A tryptophan, set in a helix among alanines and arginines, is the most distinctive residue at this site on FAD assembly factor SdhE from Gammaproteobacteria. The binder is a helical minibinder of 88 residues. Every structure and every effect on binding described here is predicted by computation, not measured.

Target sequence: MITAARLARLKWRARRGARELDSLLLTFVEEQWQNLDDVALGALERLLEEQDPVLLDWFLQRQLPADAAIRQLIDQILKYTCRRRQGVAGVGR

Starting binder: DEEAREALEYAEEFVRQVREGLRYFLRHGNRREIERFLEDEYEAFIDLKALLDRLRESDGDAAEEYDDFYDDFAEIEALFEELLRRLQ

Structure prediction before any mutation:
Amino acid sequence: MITAARLARLKWRARRGARELDSLLLTFVEEQWQNLDDVALGALERLLEEQDPVLLDWFLQRQLPADAAIRQLIDQILKYTCRRRQGVAGVGR
Amino acid sequence: DEEAREALEYAEEFVRQVREGLRYFLRHGNRREIERFLEDEYEAFIDLKALLDRLRESDGDAAEEYDDFYDDFAEIEALFEELLRRLQ
């Protein structure tokens, strides 16, 4: 189980100040932290050490990270974000 | 305990990352730059302070390490408060 201190740091690192990245990273951390195992948490911490231009290239699929756990995490974030956006659009129905 | 140690490690990292930014924006920041910096950092500062205060009250070992860290954290708090005053 993730500690309050570790979660607080993840949220701090996930807030990039850019709309595109915050809608992917900060939202994912806030809504999905309970569903991350230790491998995914470690990959998330390493991913968050990267500079914003590198992260944007990864999420736009212009580049692939060498780290397989980070690649898997990016896929997880993109799938969650897609389903979330579809679910939000359909909530009124 | 382990959570108190993790919180202090995070706090040390936080201070290291934001101290120069706080000092820079107090000297050179315009209103928009200060607002952006606070949007990124201030909520995290408040959450961290609450976490450390809670852990200090519940964990005597953390209280000793927190006291050693206190001067740095108080400096950061004063700088945040000065930036906030400039927006009012």
């Amino acid at each position: 189980m993730i500690t309050a201190a570790r979660l607080a740091r993840l949220k701090w690192r996930a807030r990039r100040g850019a709309r595109e990245l915050d809608s992917l990273l900060l939202t994912f951390v806030e809504e999905q932290w309970q569903n991350l195992d230790d491998v995914a948490l470690g990959a998330l911490e390493r991913l968050l050490e990267e500079q914003d231009p590198v992260l944007l290239d990864w999420f736009l699929q212009r580049q692939l990270p060498a780290d397989a756990a980070i690649r898997q995490l990016i896929d997880q974030i993109l799938k969650y974000t897609c389903r979330r956006r579809q679910g939000v659009a359909g909530v009124g129905r | 305990d382990e959570e108190a140690r993790e919180a202090l490690e995070y706090a040390e990292e936080f201070v290291r990352q934001v101290r120069e930014g706080l000092r820079y924006f107090l000297r050179h920041g315009n209103r928009r730059e200060i607002e952006r910096f606070l949007e990124d950092e201030y909520e995290a500062f408040i959450d961290l302070k609450a976490l450390l205060d809670r852990l200090r009250e519940s964990d005597g070992d953390a209280a000793e390490e927190y006291d050693d860290f206190y001067d740095d954290f108080a400096e950061i708090e004063a700088l945040f408060e000065e930036l906030l005053r400039r927006l009012q």

The binder's first helix lays Tyr10 against the target's Ala8, Arg9 and Trp12, while its second hydrogen-bonds to that tryptophan through Glu41. Each trial edits the baseline, meaning the best binder so far.

Trial 1 combines E3K, Y10L, E13D and E39D, and scores far below the baseline. The variant cannot be placed reliably on the target. The edits reverse a charge beside the target's Thr3, remove the tyrosine ring and shorten the acid that pairs with the target's Arg9, so the blame could lie in several places.

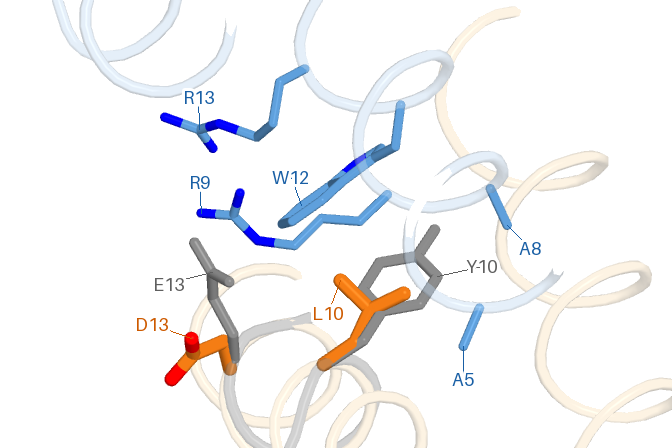
Y10L and E13D overlaid on the baseline pose near target Ala8, Arg9 and Trp12, with old side chains gray, new ones orange and target residues blue. Throughout, dashed lines are the polar contacts of just the one model drawn; the text counts only contacts that most of the models share.

With Y10F in trial 2, computed binding goes up. Phenylalanine covers the target's Ala8, Arg9 and Trp12 just as tyrosine does, and binder Asp47 now meets Ala8 too. The hydroxyl has no evident partner, so dropping it probably spares the cost of burying a polar group. Phe10 joins the baseline.

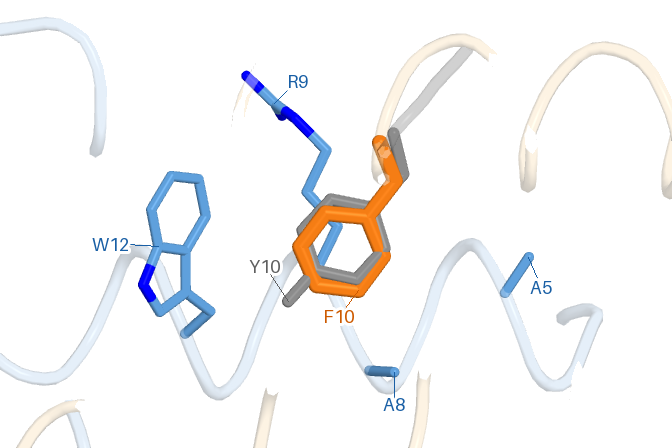
Y10F with target Ala5, Ala8, Arg9 and Trp12.

Trial 3, F10W, is strongly disfavored by the calculation. The indole reaches the same target residues, but binder Glu43 loses its salt bridge to the target's Arg15, and binder Asp47 leaves Ala8. The larger ring may be nudging the second helix away.

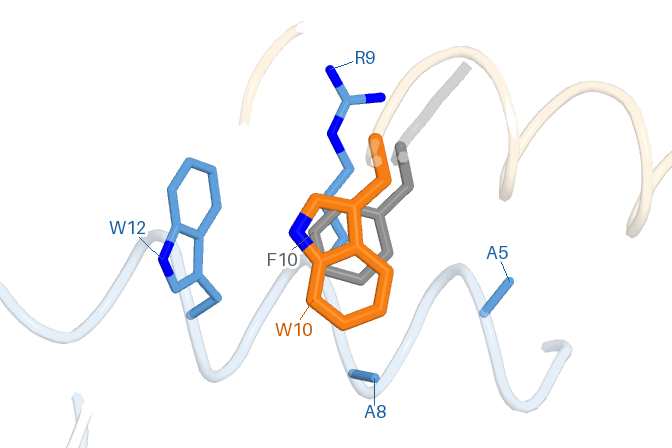
F10W with target Ala5, Ala8, Arg9 and Trp12.

Trial 4 pairs E6L with L51F, and computed binding falls sharply. No dependable pose emerges. Leucine cannot reproduce binder Glu6's hydrogen bond to the target's Thr3, and phenylalanine adds bulk over its Ala4 and Ala5. This trial cannot separate the two effects.

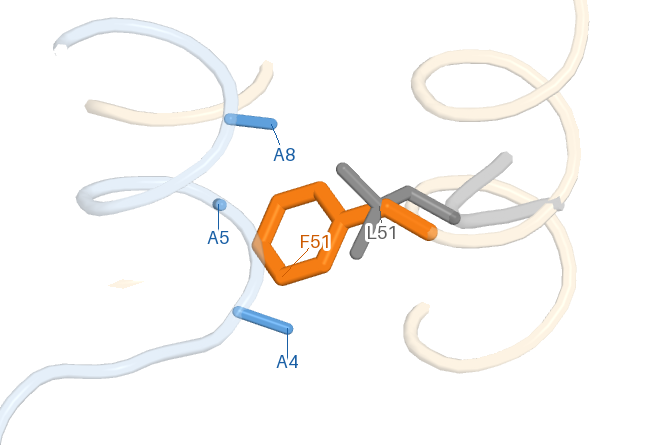
L51F overlaid on the baseline pose, by target Ala4, Ala5 and Ala8.

E6Q alone, in trial 5, is expected to hurt badly. The binder's placement becomes uncertain, although glutamine matches glutamate in size and can still form hydrogen bonds. That suggests the negative charge matters here, near the target's Thr3 and Arg6.

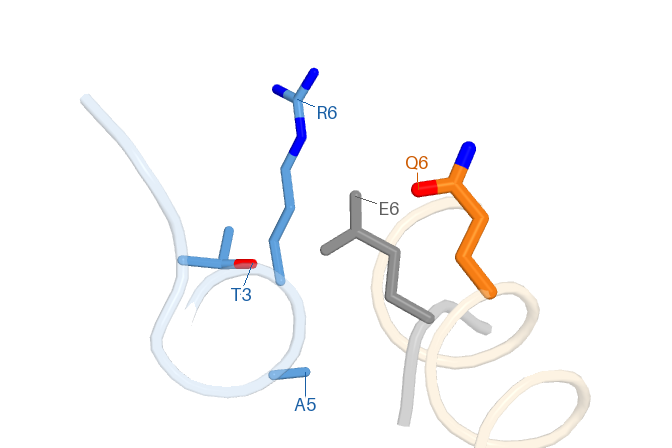
E6Q overlaid on the baseline pose, by target Thr3, Ala5 and Arg6.

Trial 6 makes E6D and Q17R, and scores above the baseline. Binder Asp6 keeps both the charge and the hydrogen bond to the target's Thr3, while binder Glu3 now bonds to the backbone of Ala4 and Ala5. Binder Arg17 lies against the target's Trp12, as the glutamine did. Arginine suits an aromatic face, which may offset its closeness to the target's like-charged Arg13. Both edits carry forward and share the credit.

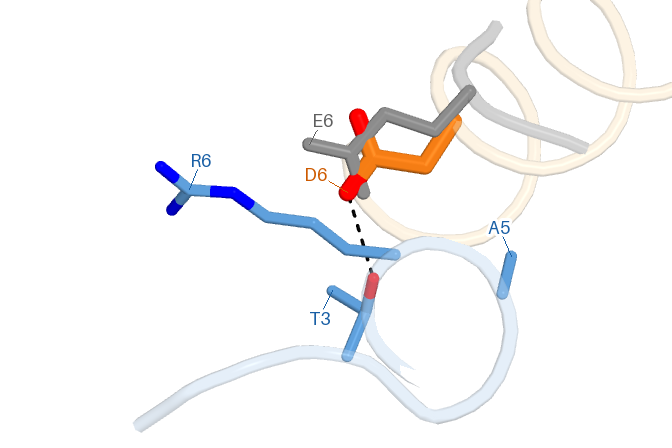
E6D with target Thr3, Ala5 and Arg6.

In trial 7, F10M sends computed binding far down. The model no longer settles on a pose. Methionine is hydrophobic but flexible, and probably cannot replace a flat ring spanning the target's Ala8, Arg9 and Trp12.

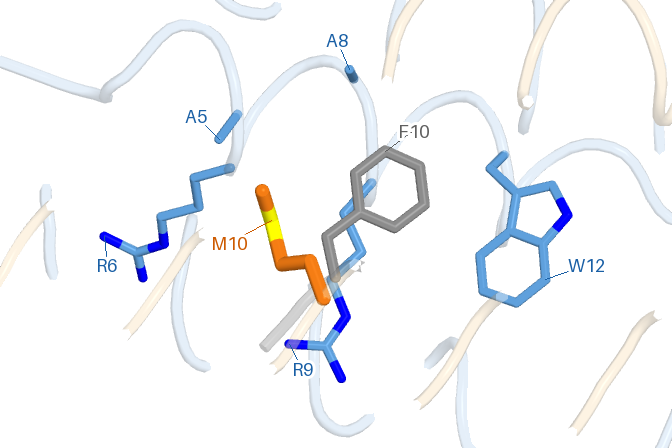
F10M overlaid on the baseline pose, by target Ala8, Arg9 and Trp12.

Trial 8 brings E9Y, F10V, V18I and E41M, which together score far below the baseline. With no trustworthy pose, only the old contacts offer clues. The binder gives up the acid paired with the target's Arg9, the ring at position 10 and the acid hydrogen-bonded to the target's Trp12.

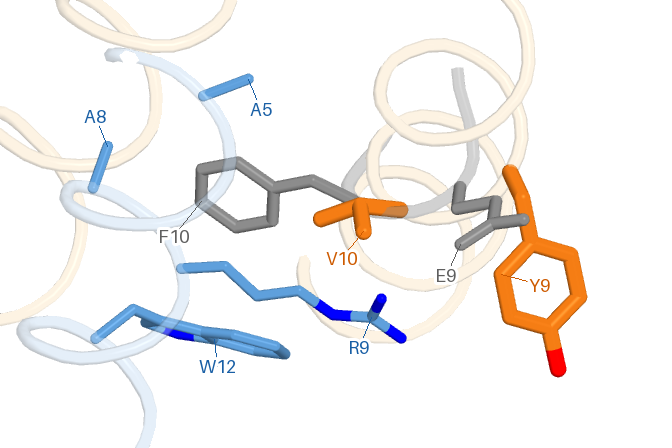
F10V and E9Y overlaid on the baseline pose, by target Ala8, Arg9 and Trp12.

The set in trial 9, E3Q, D6L, D40Q and D47F, is expected to hurt a great deal. Binder Leu6 rests on the target's Arg6 instead of bonding to Thr3, and binder Gln3 keeps the backbone bond to Ala4 but not Ala5. Binder Phe47 gains contact with the target's Ala8, yet salt bridges to its Arg9 and Arg15 disappear. Shedding so much negative charge plausibly suits this basic surface poorly.

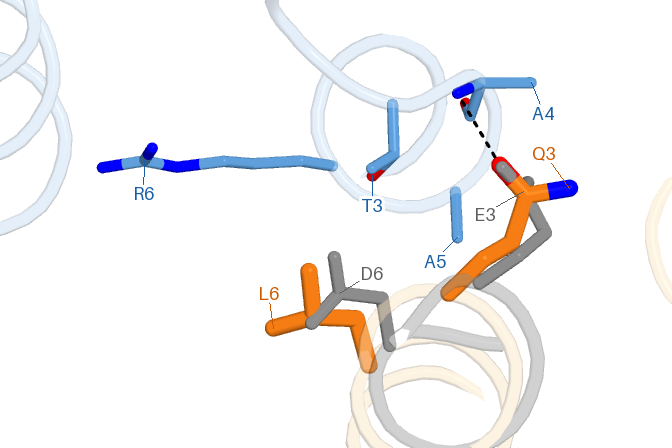
E3Q and D6L with target Thr3, Ala4, Ala5 and Arg6.

Trial 10, L51I, scores about level with the baseline. Isoleucine covers the target's Ala4 and Ala5 as leucine does, so moving the branch seems to matter little. Leu51 stays.

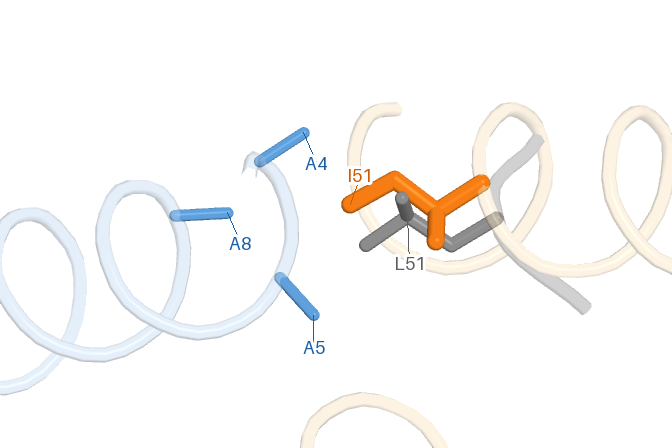
L51I with target Ala4, Ala5 and Ala8.

Trial 11 combines D40Q, E41H, L51F and D71A, and the calculation favors it. Binder Gln40 hydrogen-bonds to the backbone of the target's Arg15, where aspartate only grazed the surface. Binder His41 keeps the hydrogen bond to the target's Trp12 and also rests its ring against it. Binder Phe51 extends across the target's Ala4 and Ala5 to Ala8, whose small side chains leave room for a ring. Binder position 71, on the third helix, has no lasting target contact before or after.

No edit is isolated, but all four enter the baseline. Since Phe51 is accommodated here, E6L looks the likelier culprit in trial 4.

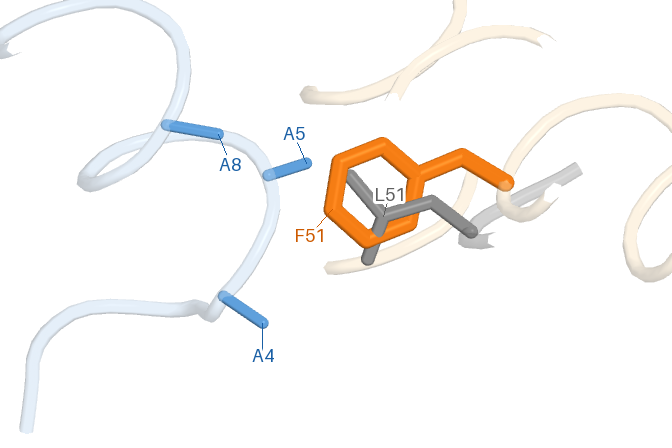
L51F with target Ala4, Ala5 and Ala8.

With A7I, E13R, D47F and F51V in trial 12, computed binding drops steeply. The pose is unresolved. Binder Glu13 bridges the target's Arg9 and Arg13 in the baseline, so an arginine there would probably be repelled. Valine also offers less cover for the target's alanines, while the other two edits add bulk nearby.

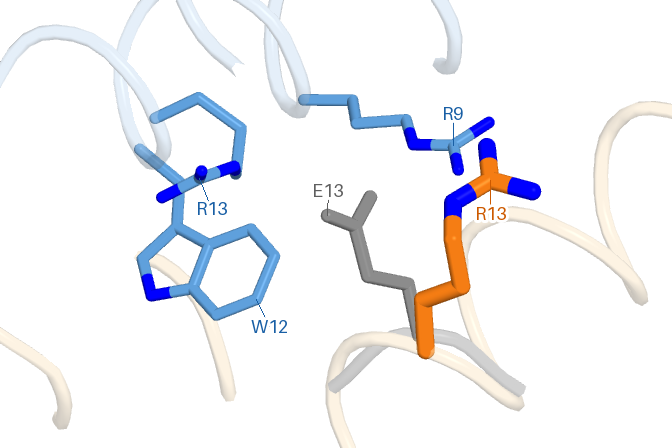
E13R overlaid on the baseline pose, by target Arg9, Trp12 and Arg13.

Trial 13, F10M with D47E, is heavily disfavored by the calculation. No reliable complex is predicted. The binder loses its central ring and lengthens the acid beside the target's Ala8. Given trial 7, the methionine could account for the result by itself.

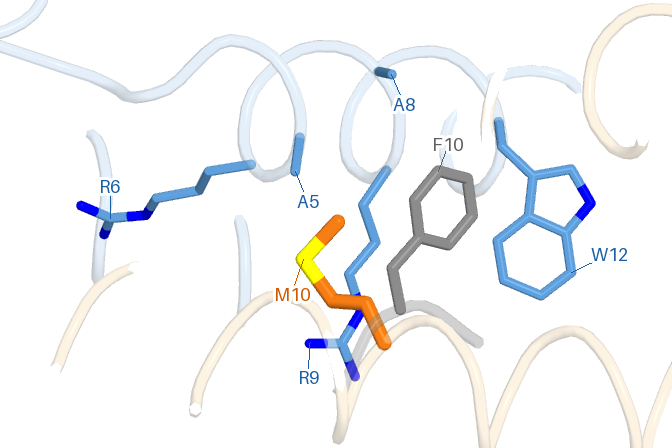
F10M overlaid on the baseline pose, by target Ala5, Arg6, Ala8, Arg9 and Trp12.

Trial 14 makes F10M alone, and it scores far below the baseline. The placement is again uncertain, so D47E is not needed to explain trial 13. The contacts added in trial 11 apparently cannot make up for the missing ring.

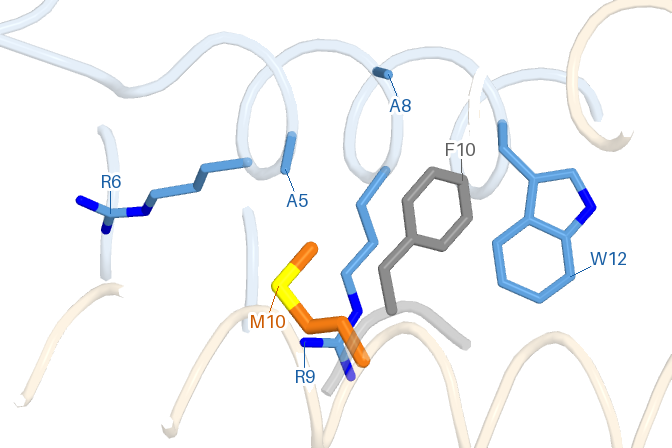
F10M laid onto the baseline pose, near target Ala8, Arg9 and Trp12.

In trial 15, E3L and E43R are expected to hurt severely. The model finds no convincing arrangement. Leucine cannot accept the hydrogen bonds that binder Glu3 takes from the backbone of the target's Ala4 and Ala5. At binder position 43, a positive charge replaces the salt-bridge partner of the target's Arg15.

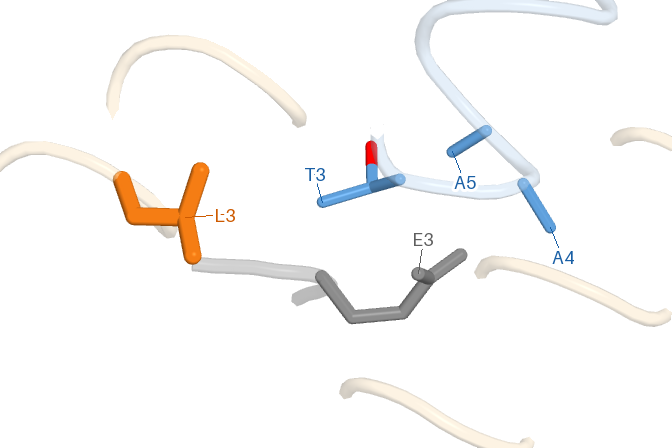
E3L overlaid on the baseline pose, by target Thr3, Ala4 and Ala5.

Trial 16 applies D6S, E13N, F14M and F51Y, and computed binding goes a long way down. The new contacts cannot be read with confidence. The binder loses acids facing the target's Thr3 and Arg9, loses a ring against its Trp12, and gains a hydroxyl by its alanines. Any of these could contribute.

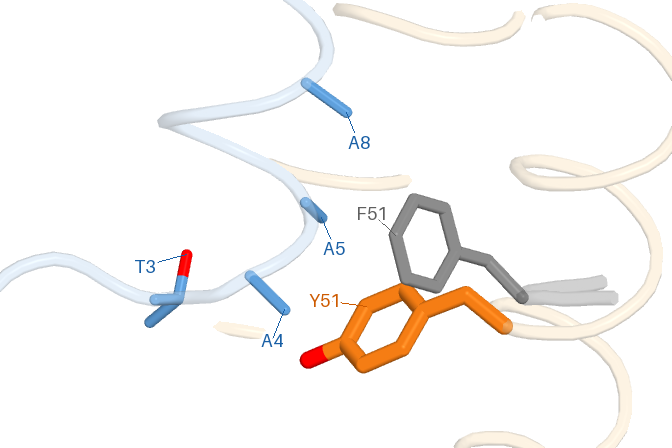
F51Y overlaid on the baseline pose, by target Thr3, Ala4, Ala5 and Ala8.

Trial 17, with F14M, E39W, Q40E and E43R, also scores far below the baseline. It yields no settled pose. Three edits change the binder's surface beside the target's Arg15, including the charge reversal at position 43, and F14M removes a ring from the target's Trp12.

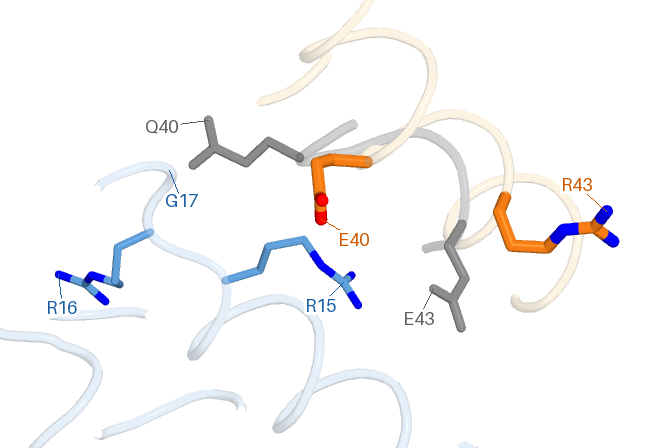
Q40E and E43R overlaid on the baseline pose, by target Arg15, Arg16 and Gly17.

E9D and E39V, in trial 18, leave computed binding essentially unchanged. The shorter binder Asp9 loses the salt bridge to the target's Arg9, which appears dispensable, perhaps because binder Glu13 also serves that arginine. Binder position 39 only brushes the target's Arg15 either way. Neither edit is kept.

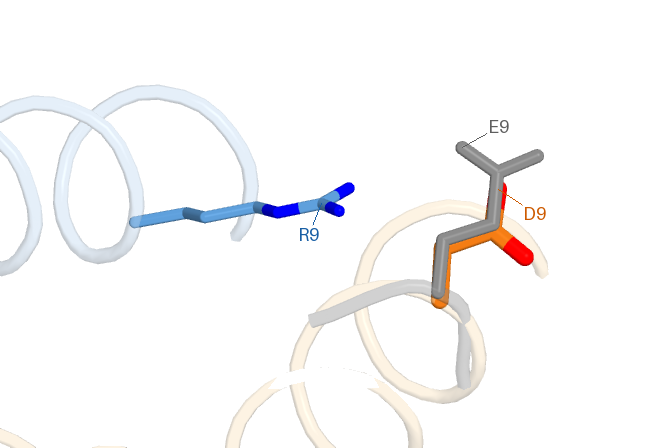
E9D with target Arg9.

Trial 19 pairs E3L with F51E, and is disfavored by the calculation. Binder Leu3 touches the target's Thr3 but forfeits the backbone hydrogen bonds. Of the target's alanine patch, binder Glu51 reaches only Ala5, and its charge is a poor match for methyl groups. A pose survives with E3L here, which hints that E43R drives the larger loss in trial 15.

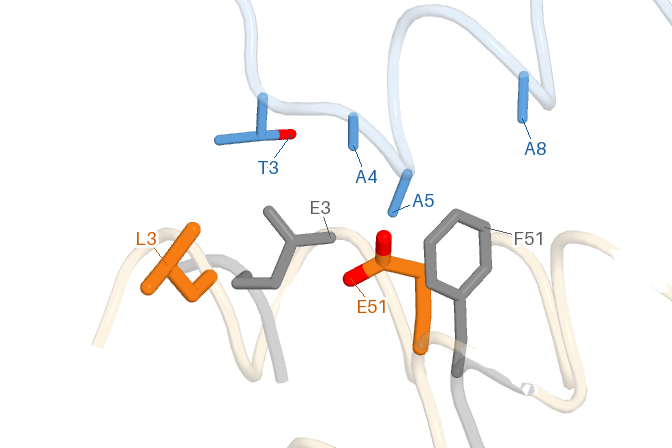
F51E and E3L with target Thr3, Ala4, Ala5 and Ala8.

The best design overall is the one from trial 11, carrying E6D, Y10F, Q17R, D40Q, E41H, L51F and D71A. It scores far above the start, and its interface is predicted with confidence.

Final binder: DEEARDALEFAEEFVRRVREGLRYFLRHGNRREIERFLEQHYEAFIDLKAFLDRLRESDGDAAEEYDDFYADFAEIEALFEELLRRLQ

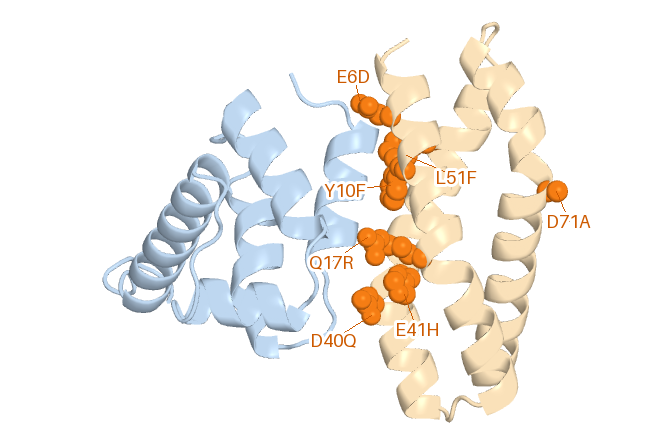
The whole final complex, with the target pale blue, the binder pale orange and side chains that differ from the start as orange spheres.

Against this target, the predictions favor a nonpolar core bordered by acids. The clearest preference is phenylalanine at binder position 10, over the target's Ala8, Arg9 and Trp12, where tyrosine scores lower and tryptophan and methionine far lower. Binder Phe14, Arg17, Val18, His41 and Ala44 complete the enclosure of Trp12. Binder position 51 suits a hydrophobic side chain over the target's alanines, with phenylalanine in the best design.

At the edges, the predictions favor an acid at binder position 6, by the target's Thr3. With support only from combined edits, they also favor binder Glu3 at the start of the target's helix, Glu13 between its Arg9 and Arg13, and Gln40 and Glu43 at its Arg15. Binder positions 9 and 39 appear more forgiving. The changes to avoid are resizing or removing the ring at position 10, neutralizing position 6 and, less certainly, reversing the charge at 13 or 43.